# A nanobody against the helical face of a Chitinophaga HMA domain

The surface covered by this nanobody consists of two helices and the neighbouring loops of an HMA domain-containing protein from Chitinophaga. One helix presents a hydrophobic patch of phenylalanine, leucine and methionine, with a threonine and an aspartate alongside. The other offers small alanines between an asparagine and a glutamine, and a loop at the edge exposes backbone groups for hydrogen bonding.

Target sequence: MLGIFRTNITTVQDRNNVINAISAQFAINACSVDLEDCDKVLRIDSPQSLTEQTIIDFVSLMGFNCAILD

Starting nanobody: QLQLVESGGGLVQPGGSLRLSCEASGFTLSINPVGWYRQAPGKQRELVAFITGAGVTTYADSVKGRFTISRDNAKNTVYLQMNSLRPEDTAIYYCATVVLRPGPVITVEAYWGKGTPVTVSS

Here is the predicted structure of the unmutated complex.
């Protein structure tokens, strides 16, 4: 799965917490949050077959907004 | 039927402790992430603590060092231990999970509890 999401993740600590949580829950080739981007873009490359909704619901459970970035 | 039930809320004096429980019915929590949230009157709901299926935890800055999230998979329950309670911790506390369904494509379904009230007051 290759996913790109708009978020409201704004701090280094929150980015690290989200990346660590995603990496602990799913198999991940790469995961990043671009704090300098206006959309705070979360990028995920996973060898697992995940739906985008799975990532959205997981990140929302962590207390952040998350939506598909078209 | 699938539900989460919170318990353990109540009235406590400042400096006191409470232990909240979040028990799942009709599904298992063992591989699923769980969050504890709170909502004070007039405020938005905020994450307090979060635990992954693998046991990785995170906490809101306001509760670090005072609150501990843990899971007991044998009891299908996630706990929030709240120590050194303050009046500003007064809120309705909710647990929530996303149920990850294994298969060719991993899918997800979110569940929220009804909430348990916590009041910290002299």
């Amino acid at each position: 799965m290759l996913g790109i999401f708009r978020t409201n993740i704004t701090t280094v600590q929150d980015r690290n917490n989200v990346i660590n949580a995603i990496s602990a829950q799913f198999a991940i080739n790469a995961c990043s949050v671009d704090l300098e981007d206006c959309d705070k873009v979360l990028r995920i490359d996973s060898p697992q077959s995940l739906t985008e909704q799975t990532i959205i619901d997981f990140v929302s459970l962590m207390g952040f907004n998350c939506a598909i970035l078209d | 039927q699938l539900q989460l039930v919170e318990s353990g809320g109540g009235l406590v004096q400042p400096g006191g402790s409470l232990r909240l429980s979040c028990e799942a019915s009709g599904f298992t929590l063992s591989i699923n992430p769980v969050g504890w949230y709170r909502q004070a009157p007039g405020k938005q709901r905020e994450l307090v603590a979060f635990i992954t299926g693998a046991g990785v935890t995170t906490y809101a800055d306001s509760v670090k060092g005072r609150f501990t999230i843990s899971r007991d998979n044998a009891k299908n329950t996630v706990y929030l231990q709240m120590n050194s309670l303050r009046p500003e911790d007064t809120a309705i506390y909710y647990c929530a999970t996303v149920v990850l369904r294994p298969g060719p494509v991993i899918t997800v379904e979110a569940y929220w509890g009804k909430g348990t009230p916590v009041t910290v007051s002299s």

All structures and outcomes described here come from computational prediction, and none has been checked by experiment.

In the starting design, CDR1 and CDR2 lie across the two helices, framework residues Tyr37 and Leu47 help cover the hydrophobic patch, and CDR3 reaches out to the edge loop. Each mutant is built on and compared with the working design, meaning the best design up to that point.

## CDR1 and the tip of CDR3

I31G, in CDR1, ranks better than the starting design. The binder's Ile31 meets the target through a backbone hydrogen bond to Gln25, and glycine keeps that bond. Since the isoleucine side chain has no packing partner on the target, there is little to lose by removing it. Glycine may let the loop settle more comfortably, although the unchanged contact does not explain the gain. The mutation is carried forward.

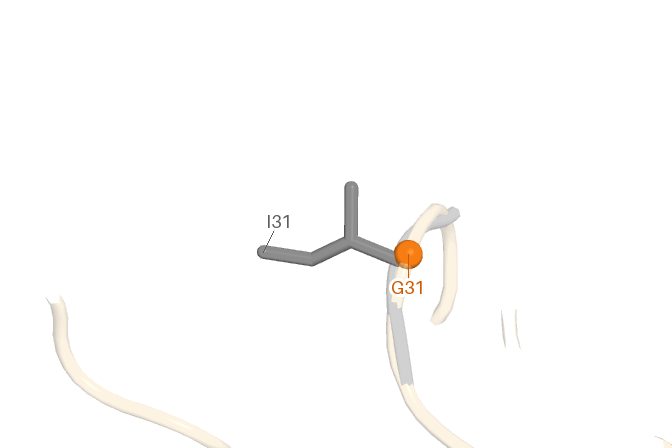
The I31G site, with no target residue near enough to draw; close-ups show the old side chain in gray, the new one in orange and target residues in blue. Throughout, dashed lines are the polar contacts of just the one model drawn; a bond that most other predictions lack is treated as absent in the text.

V105I, near the tip of CDR3, is predicted to be neutral. Valine and isoleucine both rest against Ser49 in the target's edge loop. Both are hydrophobic and branched at the beta carbon, and the extra carbon finds no new partner. The working design keeps Val105.

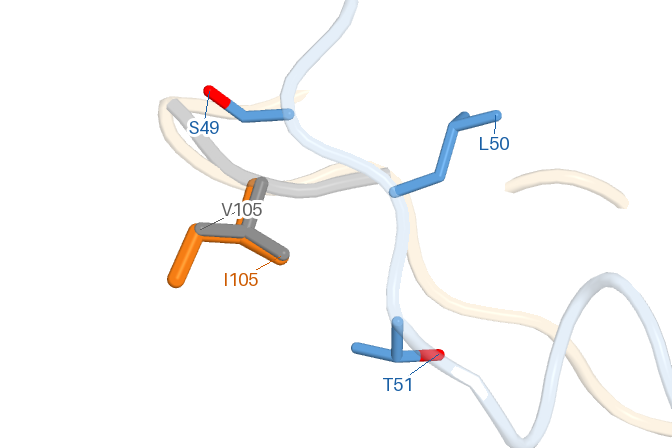
V105I beside target residues Ser49, Leu50 and Thr51.

P33H, back in CDR1, underperforms badly in silico. The compact ring of the binder's Pro33 sits against target Gln25, Phe58 and Leu61, touching both helices at once. With histidine there, the nanobody cannot be placed reliably on the target. A larger, more polar ring probably does not fit this space, and the loop also loses the backbone restraint that proline supplies. Pro33 stays.

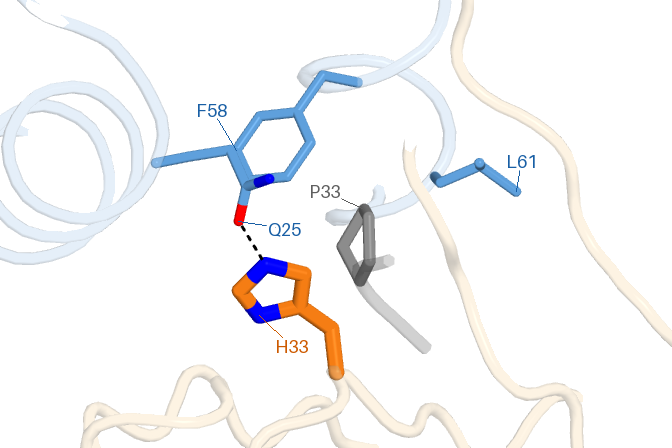
P33H with Gln25, Phe58 and Leu61 of the target.

## The hydrophobic patch and the CDR2 turn

F50I, in CDR2, is predicted to destabilize the complex severely. The binder's Phe50 covers target Phe58, Leu61 and Met62, the whole hydrophobic patch, whereas the isoleucine mutant yields no trustworthy arrangement of the two proteins. Hydrophobic character alone therefore seems insufficient. A short, branched side chain presumably lacks the reach and flat face needed to span all three residues, and the mutation is dropped.

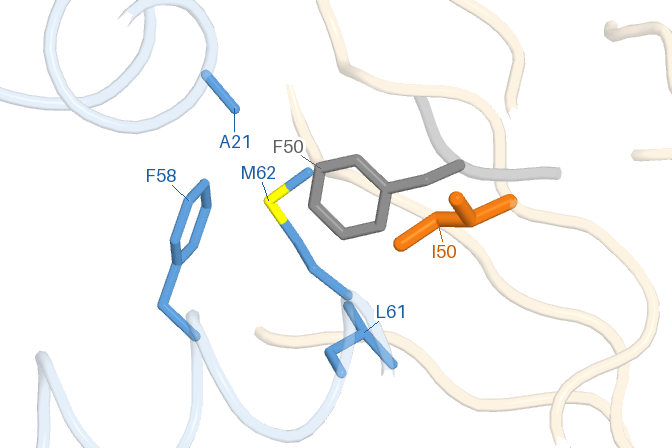
F50I among target residues Ala21, Phe58, Leu61 and Met62.

F50S also ranks far worse than the working design. Serine replaces the ring that lies on the patch with a small hydroxyl-bearing group, and again no dependable model of the complex emerges. The likely cost is a cavity in the middle of the interface, lined by a polar group with mostly nonpolar neighbours. The binder retains Phe50.

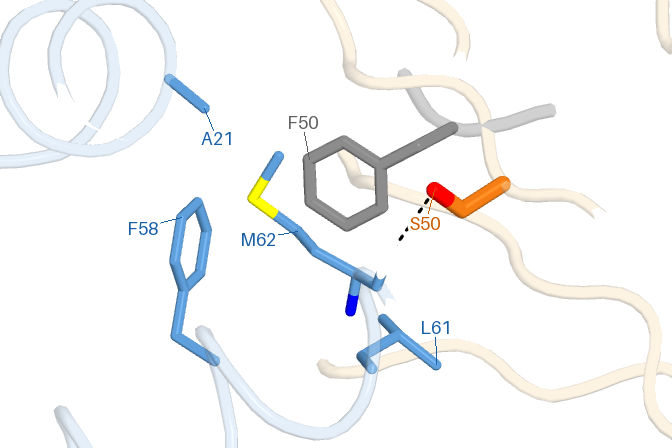
F50S facing the target's Ala21, Phe58, Leu61 and Met62.

G53L, in the CDR2 turn, is expected to hurt. The backbone of the binder's Gly53 hydrogen bonds to target Gln25, while leucine holds no consistent contact. The effect spreads through the binder: Gly31 loses its own bond to Gln25, Pro33 leaves target Leu61, and Phe50 leaves target Phe58. A new contact between framework Leu47 and target Gly63 does not compensate. This pattern suggests that bulk in the turn shifts the nanobody on the helices, and the mutant is set aside.

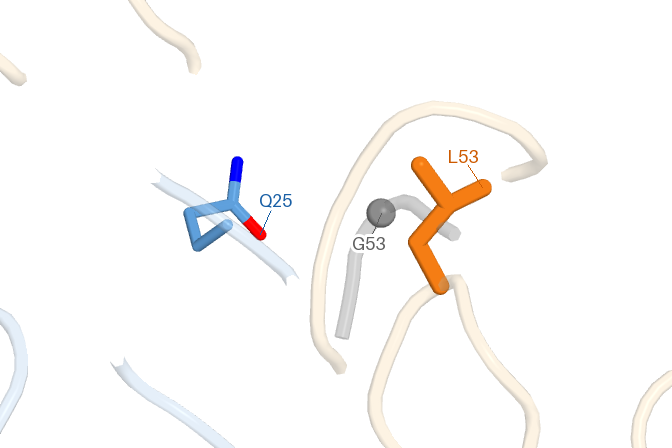
G53L next to target Gln25.

V98Y, in CDR3, is predicted to be strongly deleterious. The binder's Val98 nestles against target Asp57 and Leu61 at the border of the patch. The tyrosine mutant's placement is too uncertain for its contacts to be read, but a long, rigid aromatic side chain plausibly needs more room than the helix leaves. Valine remains in the working design.

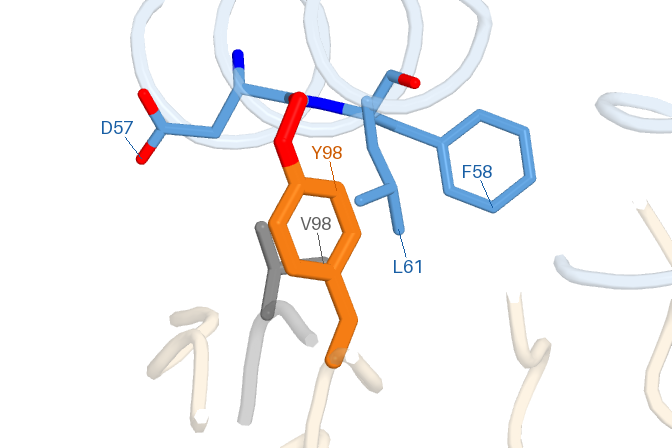
V98Y with target residues Asp57, Phe58 and Leu61.

## The alanine-bearing helix and the rim of the site

T52S, in CDR2, underperforms in silico and is not kept. The binder's Thr52 lies on target Ala21 and Ala24, whose small side chains form a shallow nonpolar surface. Serine gives up both contacts and only grazes target Gln25, although the binder's Ala54 now reaches Ala24. Threonine differs from serine by a single methyl group, which appears to be what fills the space over the alanines.

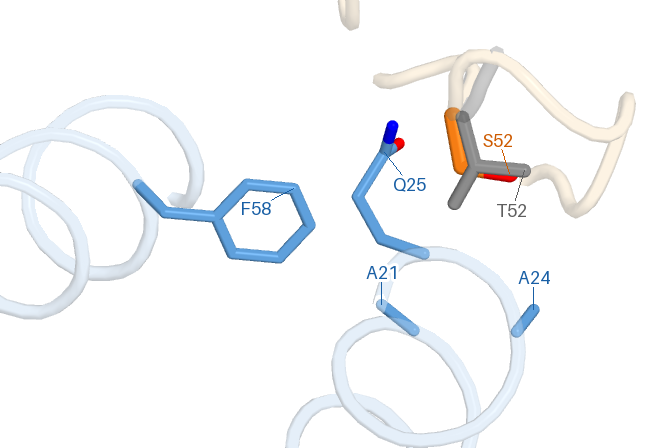
T52S near Ala21, Ala24, Gln25 and Phe58 of the target.

G53A ranks worse as well. Alanine exchanges the backbone hydrogen bond to target Gln25 for a marginal contact with the same residue, and the binder's Val56 comes away from target Ala24. Because a lone methyl group costs this bond just as leucine does, the turn probably needs either the close approach or the backbone angles that glycine allows. The binder keeps Gly53.

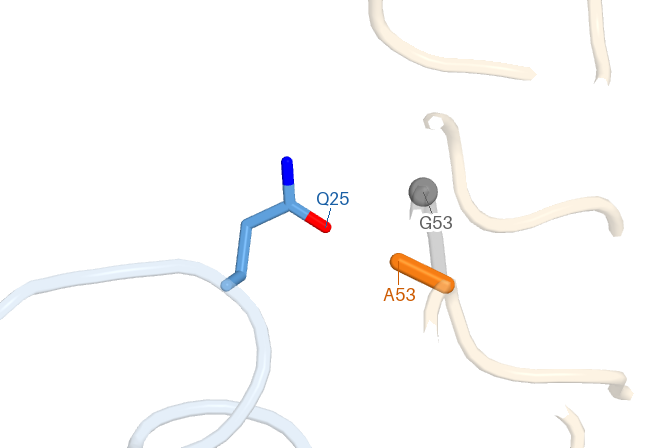
G53A and the target's Gln25.

T107Y, in CDR3 at the rim of the site, is predicted to be deleterious. The binder's Thr107 only brushes target Thr51 and Thr54, and tyrosine, for all its size, manages just a light touch on Thr54. Over in CDR2, Val56 loses its contact with target Ala24. The local contacts do little to explain the result, which may reflect a change in loop shape. Threonine is retained.

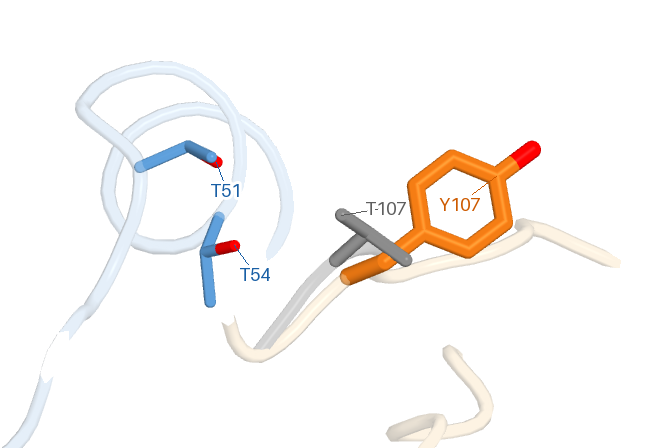
T107Y alongside target Thr51 and Thr54.

T58S, at the end of CDR2, is expected to hurt and is discarded. The binder's Thr58 leans on target Asn17, whereas serine makes only faint contact with Asn17 and Met62. As at position 52, keeping the hydroxyl is not enough. The methyl group seems to provide useful packing even against a polar neighbour.

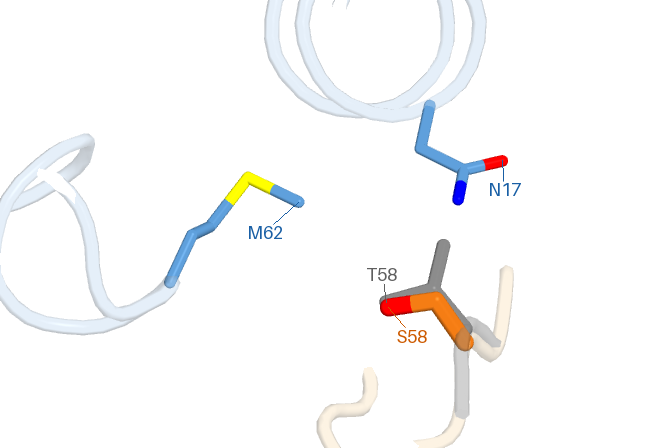
T58S with the target's Asn17 and Met62.

T52E ranks far below the working design. The fit of the binder's Thr52 over target Ala21 and Ala24 gives way to a complex that cannot be modelled with confidence. Glutamate is long and charged, and alanine side chains offer nothing to repay the cost of burying a carboxylate. Taken with the serine mutant, this suggests a position that needs a compact side chain with some nonpolar surface, so Thr52 stays.

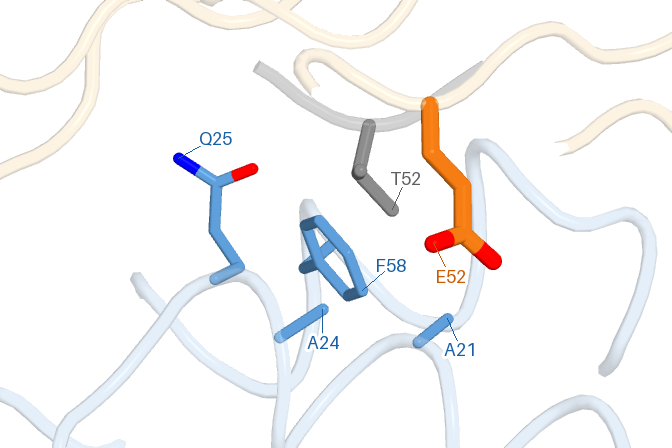
T52E opposite target residues Ala21, Ala24, Gln25 and Phe58.

## CDR3, the edge loop and the helix bearing the patch

A96S, at the base of CDR3, is predicted to destabilize the complex. Alanine and serine both sit at the very limit of contact with target Leu61, so the contacts give no clear reason. A hydroxyl may be unwelcome beside the hydrophobic patch, or it may disturb the footing of the loop. The mutation is not adopted.

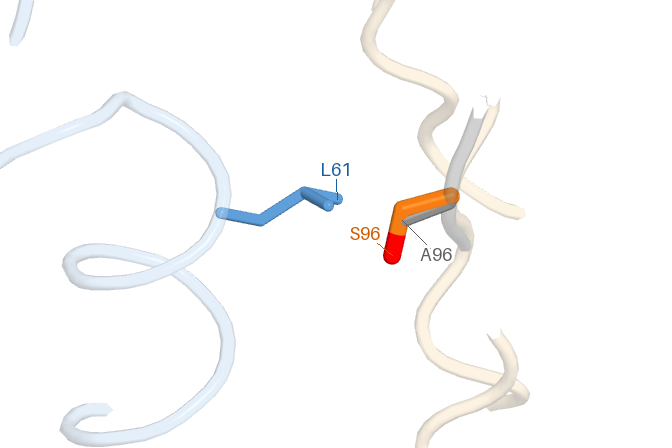
A96S close to target Leu61.

I106P, further along CDR3, underperforms the working design in silico. The binder's Ile106 does two jobs: its side chain lies against target Gln48 and Leu50, and its backbone hydrogen bonds to the backbone of Ser49 and to Thr54. Proline keeps only glancing contacts with target Ser49 and Thr51, and the neighbouring binder residue Val105 loses its hold on Ser49. With no amide hydrogen to donate and a constrained backbone, proline is probably unable to pair with the edge loop in the same way. Ile106 is kept.

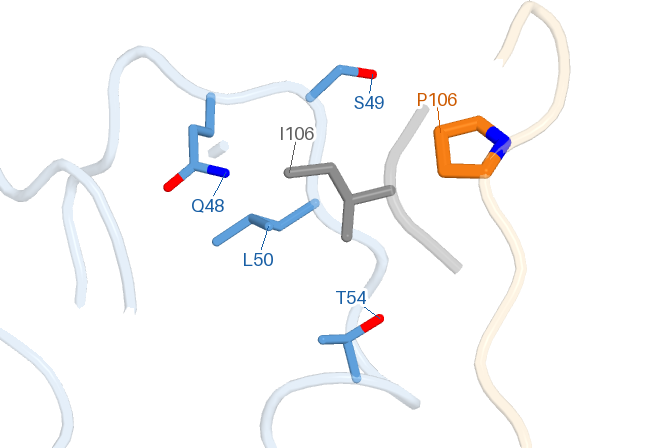
I106P with Gln48, Ser49, Leu50 and Thr54 of the target.

V108G, also in CDR3, outperforms the working design in silico by a wide margin. The binder's Val108 presses a nonpolar, branched side chain against target Gln53, Thr54 and Asp57, a polar stretch of the surface. Glycine replaces that packing with a backbone hydrogen bond to Thr54. Removing the side chain apparently lets the main chain come close enough to bond, and it may leave the polar groups better hydrated. The mutation joins I31G in the working design.

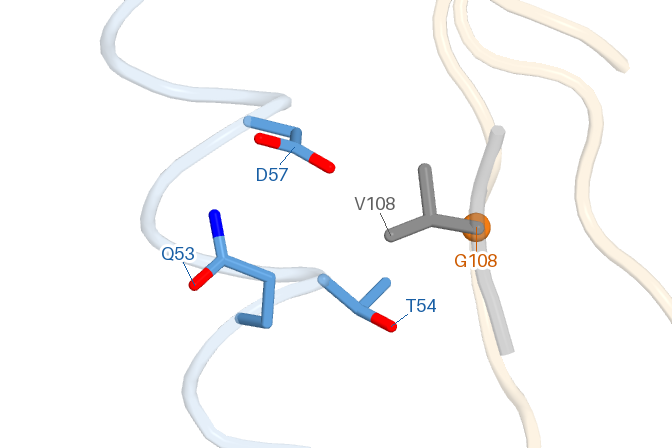
V108G beside target residues Gln53, Thr54 and Asp57.

V98L is predicted to be beneficial. Where the binder's valine touches target Asp57 and Leu61, leucine touches Asp57 and Phe58. Its extra length seems to carry it to the aromatic ring of the patch. The contrast with tyrosine suggests room for a somewhat longer, flexible aliphatic chain but not for a bulky ring, though tyrosine was tried while Val108 was still present. Leu98 is carried forward.

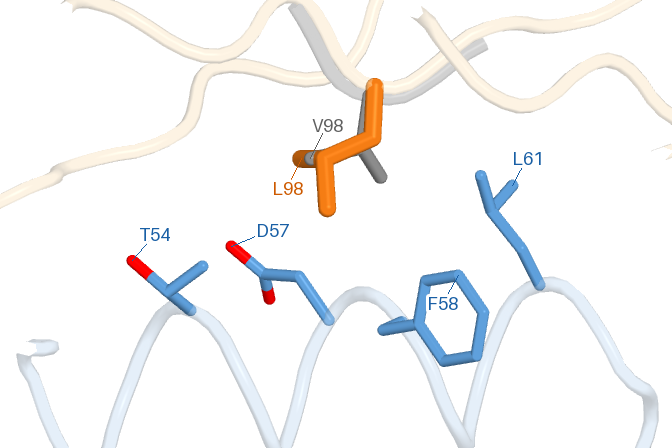
V98L against the target's Thr54, Asp57, Phe58 and Leu61.

G108N ranks worse and is left out. In place of glycine's backbone bond to target Thr54, asparagine both hydrogen bonds to and packs against Thr54 and Asp57. Elsewhere in the binder, Leu98 gains contact with target Leu61 and the Pro104 backbone bonds to target Ser49, while Val105 loses target Leu50. The interface looks richer, so the contacts alone do not account for the result. Since valine and asparagine both trail glycine, a side chain here may hold the loop away from its preferred path, whatever its polarity.

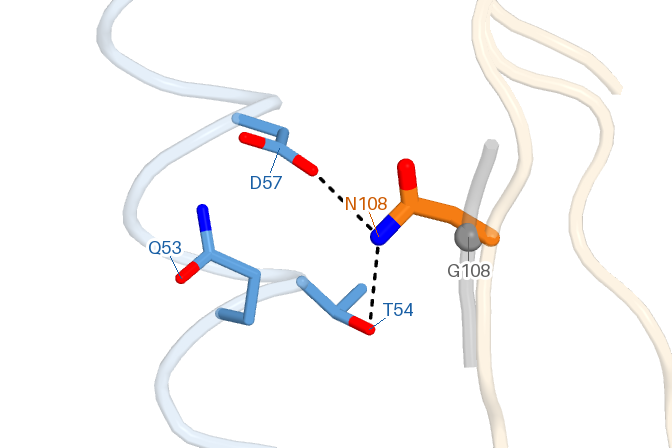
G108N with target Gln53, Thr54 and Asp57.

F50Y, in CDR2, is expected to hurt greatly. Tyrosine covers target Phe58, Leu61 and Met62 just as phenylalanine does, so no lost partner explains the drop. The only chemical difference is a hydroxyl, which may crowd the patch or become buried without a hydrogen-bonding partner. The binder's Phe50 is left in place.

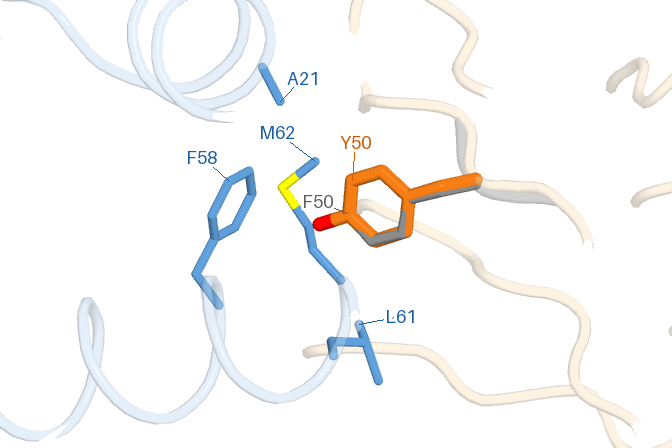
F50Y amid Ala21, Phe58, Leu61 and Met62 of the target.

## The interface as a whole

The best design carries I31G, V98L and V108G. It ranks far better than the start, and its interface is predicted with confidence.

Final nanobody: QLQLVESGGGLVQPGGSLRLSCEASGFTLSGNPVGWYRQAPGKQRELVAFITGAGVTTYADSVKGRFTISRDNAKNTVYLQMNSLRPEDTAIYYCATLVLRPGPVITGEAYWGKGTPVTVSS

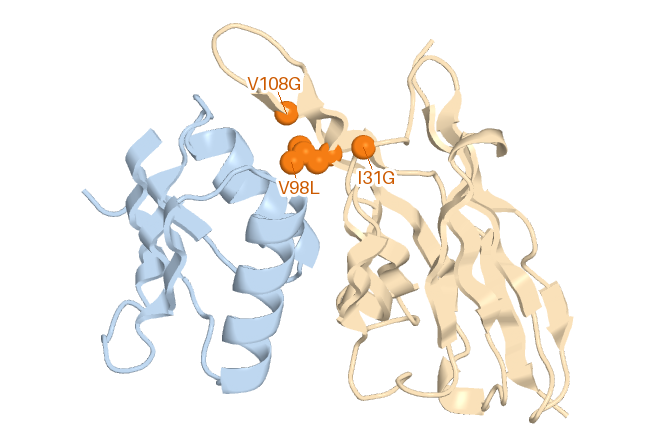
The final complex, with the target in pale blue, the binder in pale orange and the side chains that differ from the start as orange spheres.

The predictions favor a closely fitted nonpolar cover for target Phe58, Leu61 and Met62. On the binder, that means phenylalanine at 50, flanked by proline at 33 and leucine at 98. Isoleucine, serine or tyrosine at 50, histidine at 33 and tyrosine at 98 all carry large predicted penalties. The binder's Tyr37 and Leu47 complete this cover, although no mutant tests them.

On the other helix, the predictions favor small residues. Glycines at binder positions 31 and 53 offer their backbones to target Gln25, while threonine at 52 lies on target Ala21 and Ala24 and threonine at 58 on Asn17. Trimming either threonine to serine or adding a side chain at 53 is disfavored, and glutamate at 52 strongly so.

Along the edge loop and target Thr54, the preferred designs rely on the CDR3 backbone, with isoleucine at 106 pairing with target Ser49 and Thr51 and glycine at 108 bonding to Thr54. Binder position 105 accepts valine or isoleucine, while Ala96 and Thr107 rank above their tested replacements despite scant contact. The predictions argue against proline at 106 and against valine or asparagine at 108, even where a side chain there adds contacts.